Interviewer: The target is a bacterial CoA-binding protein, possibly a single domain of it: MTLKRIFTDSVNIAVCGMSRDPRKAASRVPAFLAEKGYRIIPINPSAREIMGLRCYASLDEVEERIDVLEVFRPPAEVPAIAARAARRRAERGDVHVLWLQEGITSPEAASIAVEAGMDYVEDRCMLKEYLRLMG

The starting design is a 90-residue minibinder: MSEEEKERLRQEIKGRIARIVRAAYERLDELARAGTEEQQRQVRRRMRLAVARLVAEAKANGANLFKVWGDIREAHERAYREMLERRARQ

How does it sit?

Designer: The structures here are computed, so every effect on binding is a prediction, not a measurement. Two binder helices meet the target. From helix 2, Arg41 and Lys59 form salt bridges with target Asp9 and Glu35, Arg44 and Met47 rest on target Val11, and Arg48 hydrogen-bonds to the backbone of target Lys36. From helix 3, Phe66 lies against target Met51, Trp69 covers target Ala34, Met51 and Leu53, and His76 meets target Arg39.

Interviewer: What does R44Y do in helix 2?

Designer: The modelled interaction gets stronger, and this variant becomes the working design. Tyrosine keeps arginine's contact with target Val11, although binder Met47 loses its own. A ring may cover that hydrophobic loop residue better than a flexible, charged chain does.

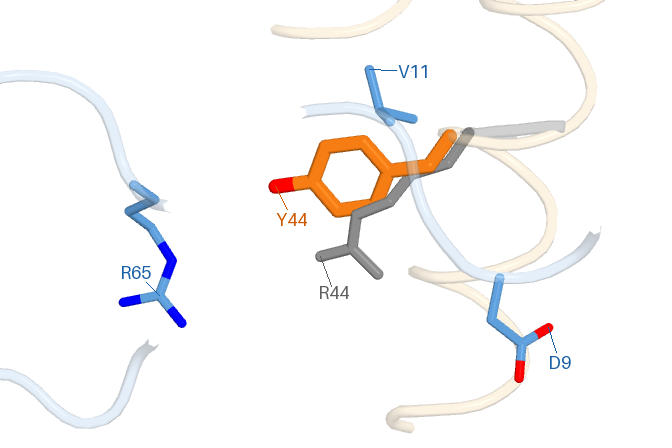
R44Y near target Asp9, Val11 and Arg65, with the old side chain gray, the new one orange and target residues blue. Only one of the repeated predictions is pictured each time, with dashes for its possible hydrogen bonds; a bond that most other predictions lack is treated as absent in the text.

Interviewer: What about R41Q/L65K/F66Y?

Designer: It is predicted to bind far worse and is dropped. Beforehand, binder Arg41 pairs with target Asp9, binder Leu65 grazes target Glu35, and binder Phe66 rests on target Met51. The variant has no reliable placement, so its contacts are unknown, and this comparison cannot single out a mutation.

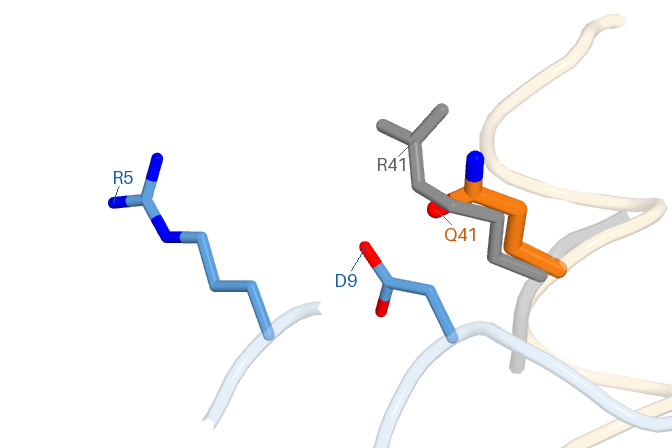
R41Q with target Arg5 and Asp9.

Interviewer: And F66Y alone, in helix 3?

Designer: Predicted binding is again far worse, with no trustworthy pose, so binder Phe66 stays. Its ring lies on the nonpolar side chain of target Met51, where an added hydroxyl may be crowded or lack a hydrogen-bond partner. This mutation could be enough to account for the previous result.

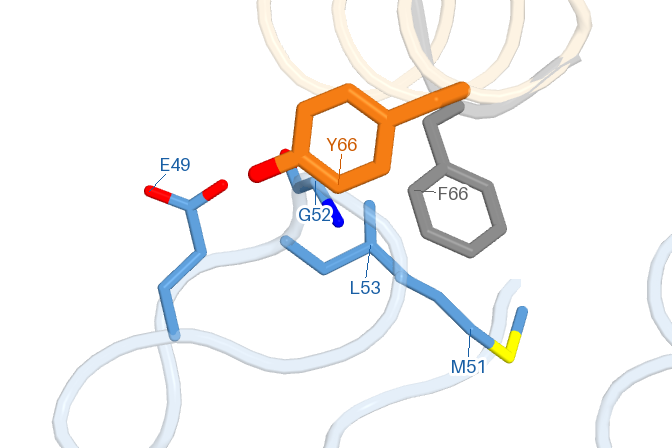
F66Y laid onto the earlier design's pose, with target Glu49, Met51, Gly52 and Leu53.

Interviewer: How does R41N/V55M/F66Y fare?

Designer: The modelled interaction gets much weaker, and none of it is kept. The binder gives up the charge that pairs with target Asp9 and gains a longer side chain where its Val55 brushes target Glu35. The pose is too uncertain to read, and with F66Y present, I cannot judge the other mutations.

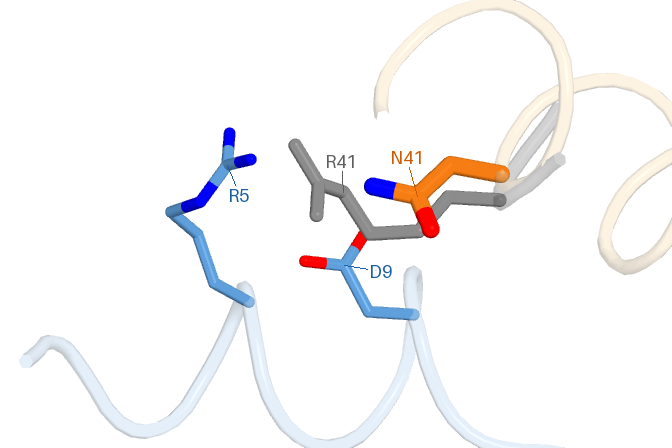
R41N overlaid on the earlier design's pose, beside target Arg5 and Asp9.

Interviewer: What happens with Y44V/R48K/E77K?

Designer: This variant is predicted to bind far worse and is set aside. Valine offers target Val11 less surface than tyrosine, and lysine may not reproduce binder Arg48's hydrogen bond to the target Lys36 backbone or its fit against target Gly37 and Tyr38. E77K could in principle ease repulsion from target Glu64, but the placement is unreliable and the effects are inseparable.

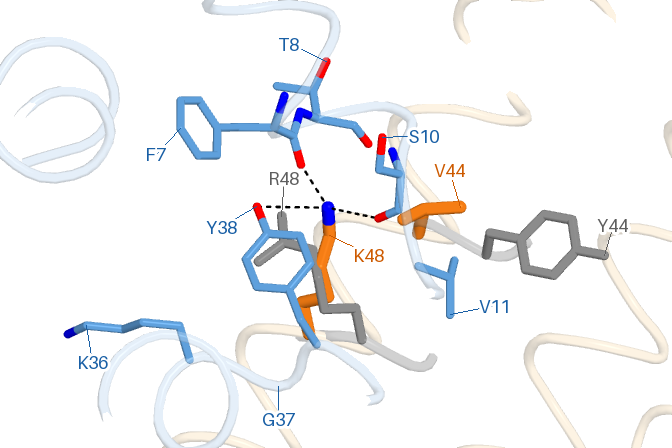
R48K and Y44V with target Phe7, Thr8, Ser10, Val11, Lys36, Gly37 and Tyr38.

Interviewer: And R73K, in helix 3?

Designer: The modelled interaction becomes much weaker, so arginine stays. Binder Arg73 lies against target Arg54 despite their like charges, while the lysine variant has no dependable pose. Since the charge is unchanged, arginine's reach or flat guanidinium group may be what matters.

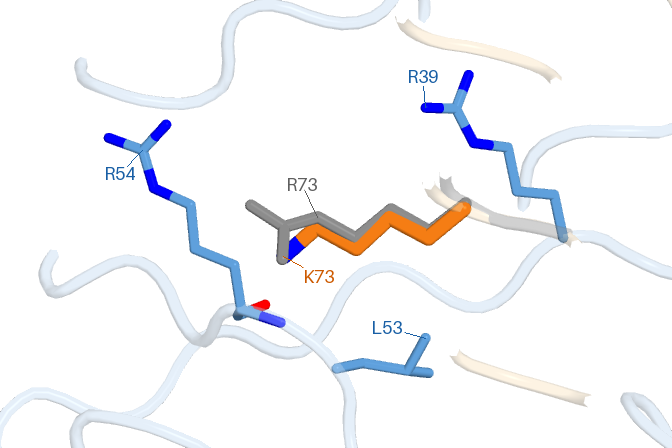
R73K placed on the earlier design's pose, with target Arg39, Leu53 and Arg54.

Interviewer: What comes of W69Y, a helical turn away?

Designer: It is predicted to bind better and joins R44Y in the working design. Tyrosine covers target Ala34, Met51 and Leu53 just as tryptophan does, while binder Arg73 comes off target Arg54. The smaller ring may fit this hydrophobic patch more comfortably, though the contacts alone do not show why.

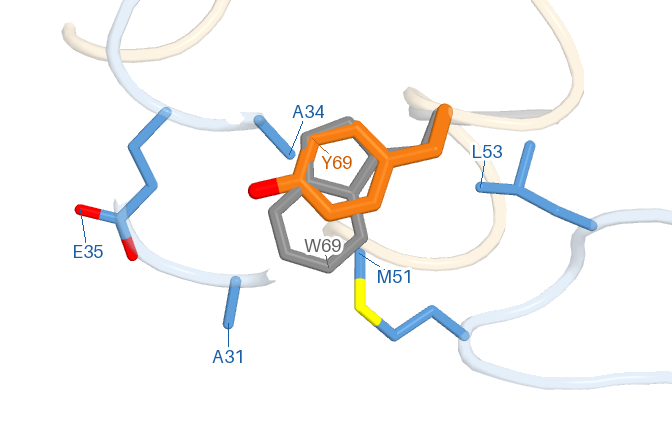
W69Y with target Ala31, Ala34, Glu35, Met51 and Leu53.

Interviewer: How about Y44R/A63V/G70A?

Designer: The modelled interaction gets stronger, and all three mutations carry forward. The restored binder Arg44 still touches target Val11 but lacks the hydrogen bond that tyrosine by now makes to target Arg65. Binder Val63, in a loop, has no lasting target contact, and binder Ala70, like the glycine, only skims target Gly52 and Leu53. Binder Arg45 gains a contact with target Thr8, but no single mutation can take the credit.

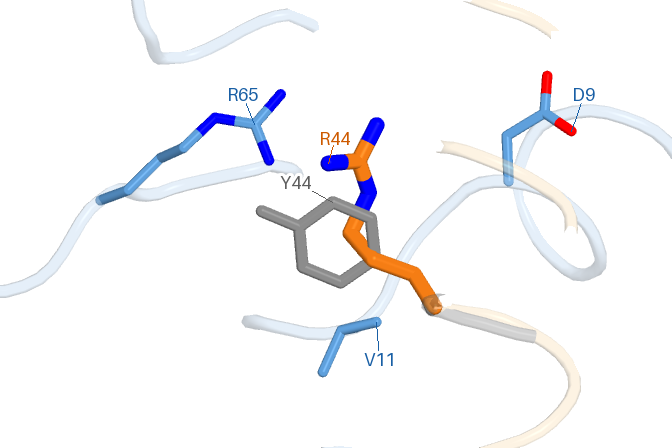
Y44R with target Asp9, Val11 and Arg65.

Interviewer: What does Y69I give?

Designer: Far worse predicted binding, so binder Tyr69 remains. Isoleucine reaches the same target residues, Ala34, Met51 and Leu53, so no missing partner explains it. I infer that a branched side chain covers this patch less well than a flat ring.

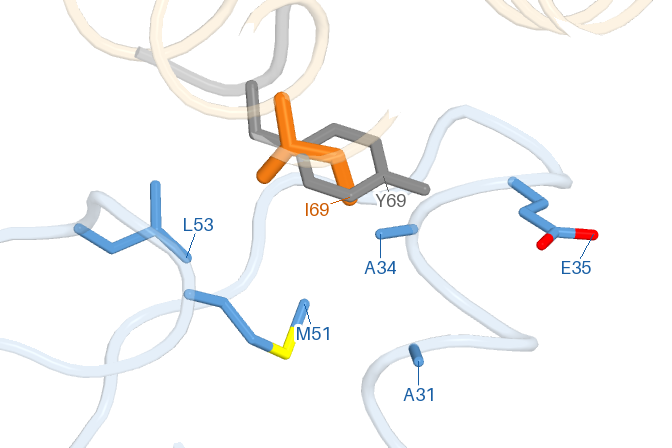
Y69I beside target Ala31, Ala34, Glu35, Met51 and Leu53.

Interviewer: And F66M?

Designer: The modelled interaction weakens sharply, and phenylalanine is retained. Methionine keeps the contact with target Met51 and adds target Gly52, while binder Arg45 leaves target Thr8. Taken with F66Y, this suggests that the site prefers a side chain both rigid and wholly nonpolar.

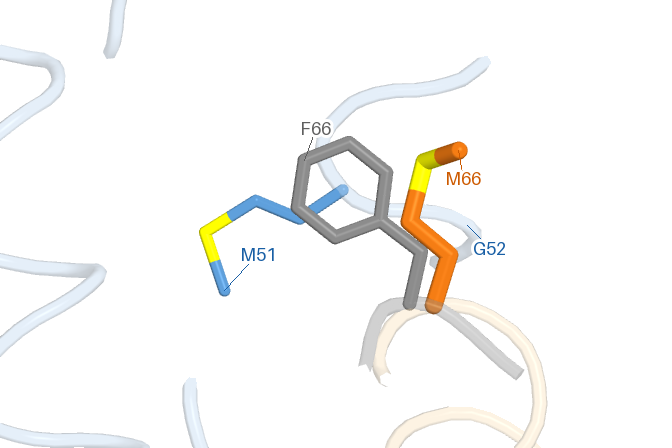
F66M with target Met51 and Gly52.

Interviewer: What does Y69W do in this working design?

Designer: It is predicted to bind far worse, so tyrosine stays. Tryptophan still covers target Ala34, Met51 and Leu53, but binder Arg45 loses target Thr8. Perhaps the bulkier ring shifts how the binder sits. The swap favors tyrosine in both directions.

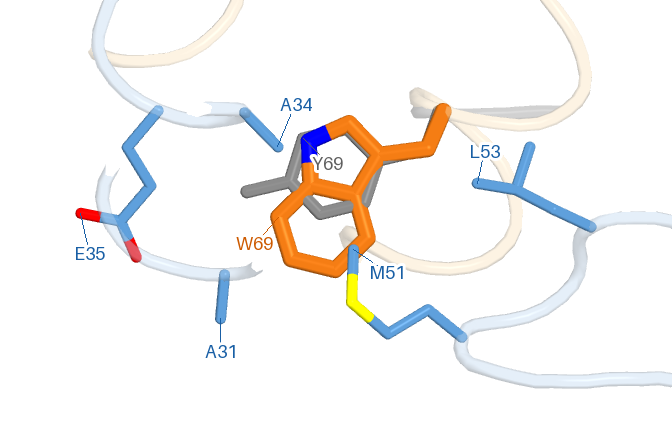
Y69W among target Ala31, Ala34, Glu35, Met51 and Leu53.

Interviewer: How does R41L/Y69L/A70I compare?

Designer: The modelled interaction is much weaker, and the variant is discarded. Binder Leu41 touches target Asp9 without complementing its charge, binder Leu69 meets tyrosine's hydrophobic partners without a ring, and binder Ile70 presses on target Gly52 where alanine only skims it. Binder Arg45 also loses target Thr8. Lost charge, altered shape and crowding could each contribute.

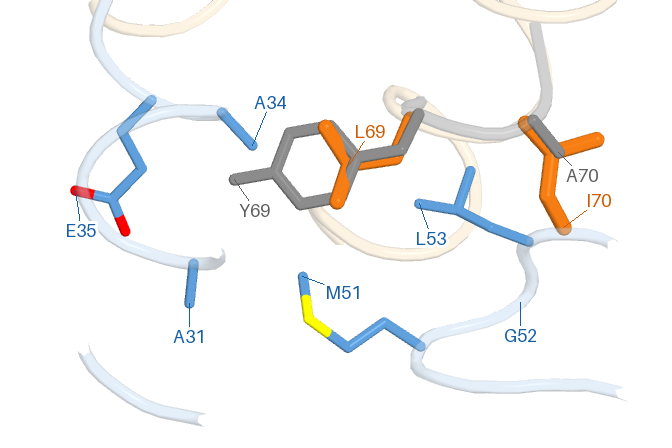
Y69L and A70I with target Ala31, Ala34, Glu35, Met51, Gly52 and Leu53.

Interviewer: What about L28A, in helix 1?

Designer: This variant is predicted to bind better and becomes the working design. Neither leucine nor alanine there makes a persistent target contact, yet binder Arg44 gains a hydrogen bond to the backbone of target Asp9 and a salt bridge with target Asp67. The effect is presumably indirect, perhaps through how the binder's helices settle together.

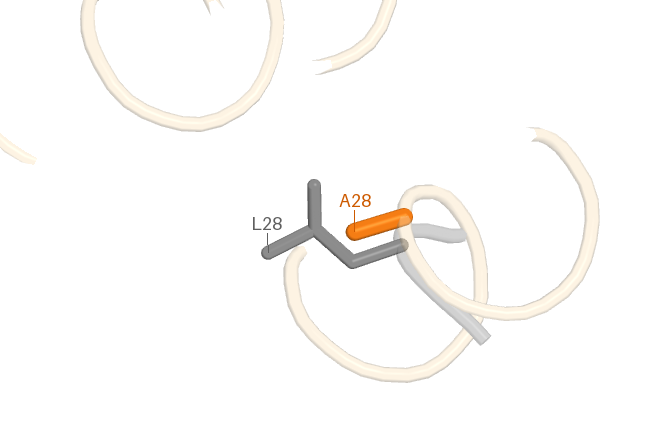
L28A, with no target residue close enough to be drawn.

Interviewer: And R73L?

Designer: The modelled interaction gets far weaker, so binder Arg73 is kept. Here arginine rests on target Leu53, close to target Arg54. Leucine preserves the former contact, but binder Arg44 loses its hydrogen bond to target Asp9. With lysine also disfavored, neither positive charge nor hydrophobic contact alone seems to replace arginine.

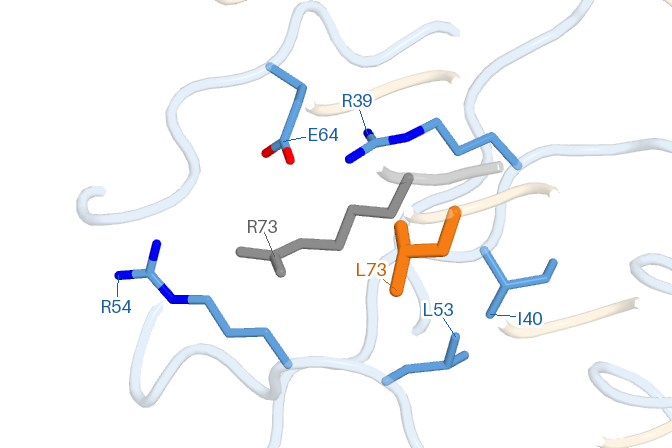
R73L with target Arg39, Ile40, Leu53, Arg54 and Glu64.

Interviewer: What does H76Y do, further along helix 3?

Designer: Predicted binding is about the same, and histidine stays. Tyrosine keeps the contact with target Arg39 and also reaches target Val11. Binder Glu77 gains a salt bridge with target Arg39, and binder Tyr80 hydrogen-bonds to the backbone of target Glu63 and leans on target Glu64. The new polar contacts may merely repay the cost of displacing water.

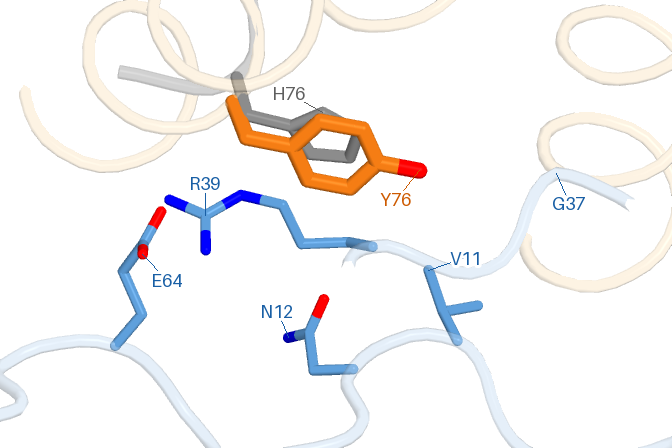
H76Y with target Val11, Asn12, Gly37, Arg39 and Glu64.

Interviewer: And A70G?

Designer: The modelled interaction is essentially unchanged, so the working design keeps alanine. Alanine brushes target Gly52 and Leu53, and glycine only the latter. The methyl group seems to matter little here, which casts doubt on G70A as the source of the earlier combined gain.

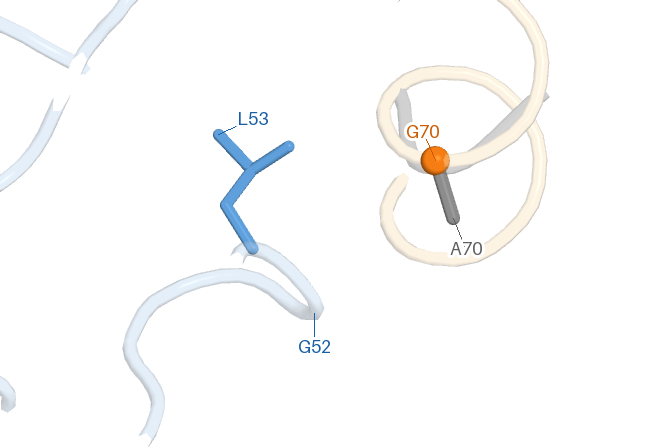
A70G with target Gly52 and Leu53.

Interviewer: Which design comes out best overall?

Designer: The one carrying L28A/A63V/W69Y/G70A, which has a confidently modelled interface and is predicted to bind far better than the start: MSEEEKERLRQEIKGRIARIVRAAYERADELARAGTEEQQRQVRRRMRLAVARLVAEAKANGVNLFKVYADIREAHERAYREMLERRARQ

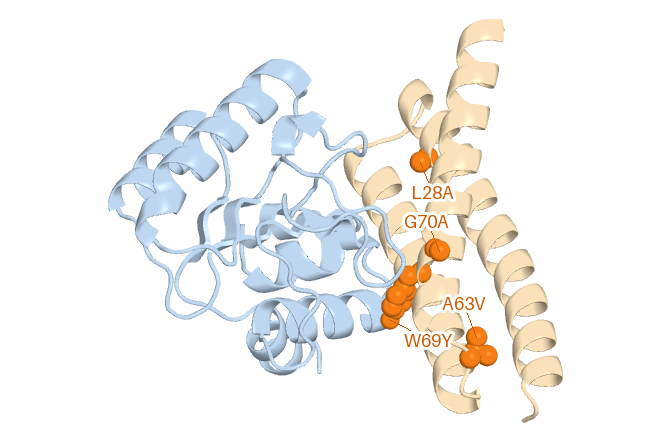
The whole final complex, with the target pale blue, the binder pale orange and side chains that differ from the start as orange spheres.

Interviewer: What does this target want from a binder?

Designer: The predictions favor particular aromatic rings on the target's hydrophobic patch: binder Phe66 on target Met51, and binder Tyr69 across target Ala34, Met51 and Leu53. Beside them, they favor binder Arg73 against target Leu53.

Helix 2 supplies long, positive side chains, with Arg41, Arg44 and Lys59 pairing with target Asp9, Asp67 and Glu35, respectively, and Arg48 reaching the backbone of target Lys36. Their individual importance is less certain, and binder position 44 also accepts tyrosine, which is preferred in the starting design. Away from the interface, the predictions favor alanine over leucine at binder position 28.

They disfavor tyrosine or methionine at binder position 66, isoleucine or tryptophan at 69, and lysine or leucine at 73. At those sites, side-chain shape appears to matter even when a replacement has similar chemistry or touches the same target residues.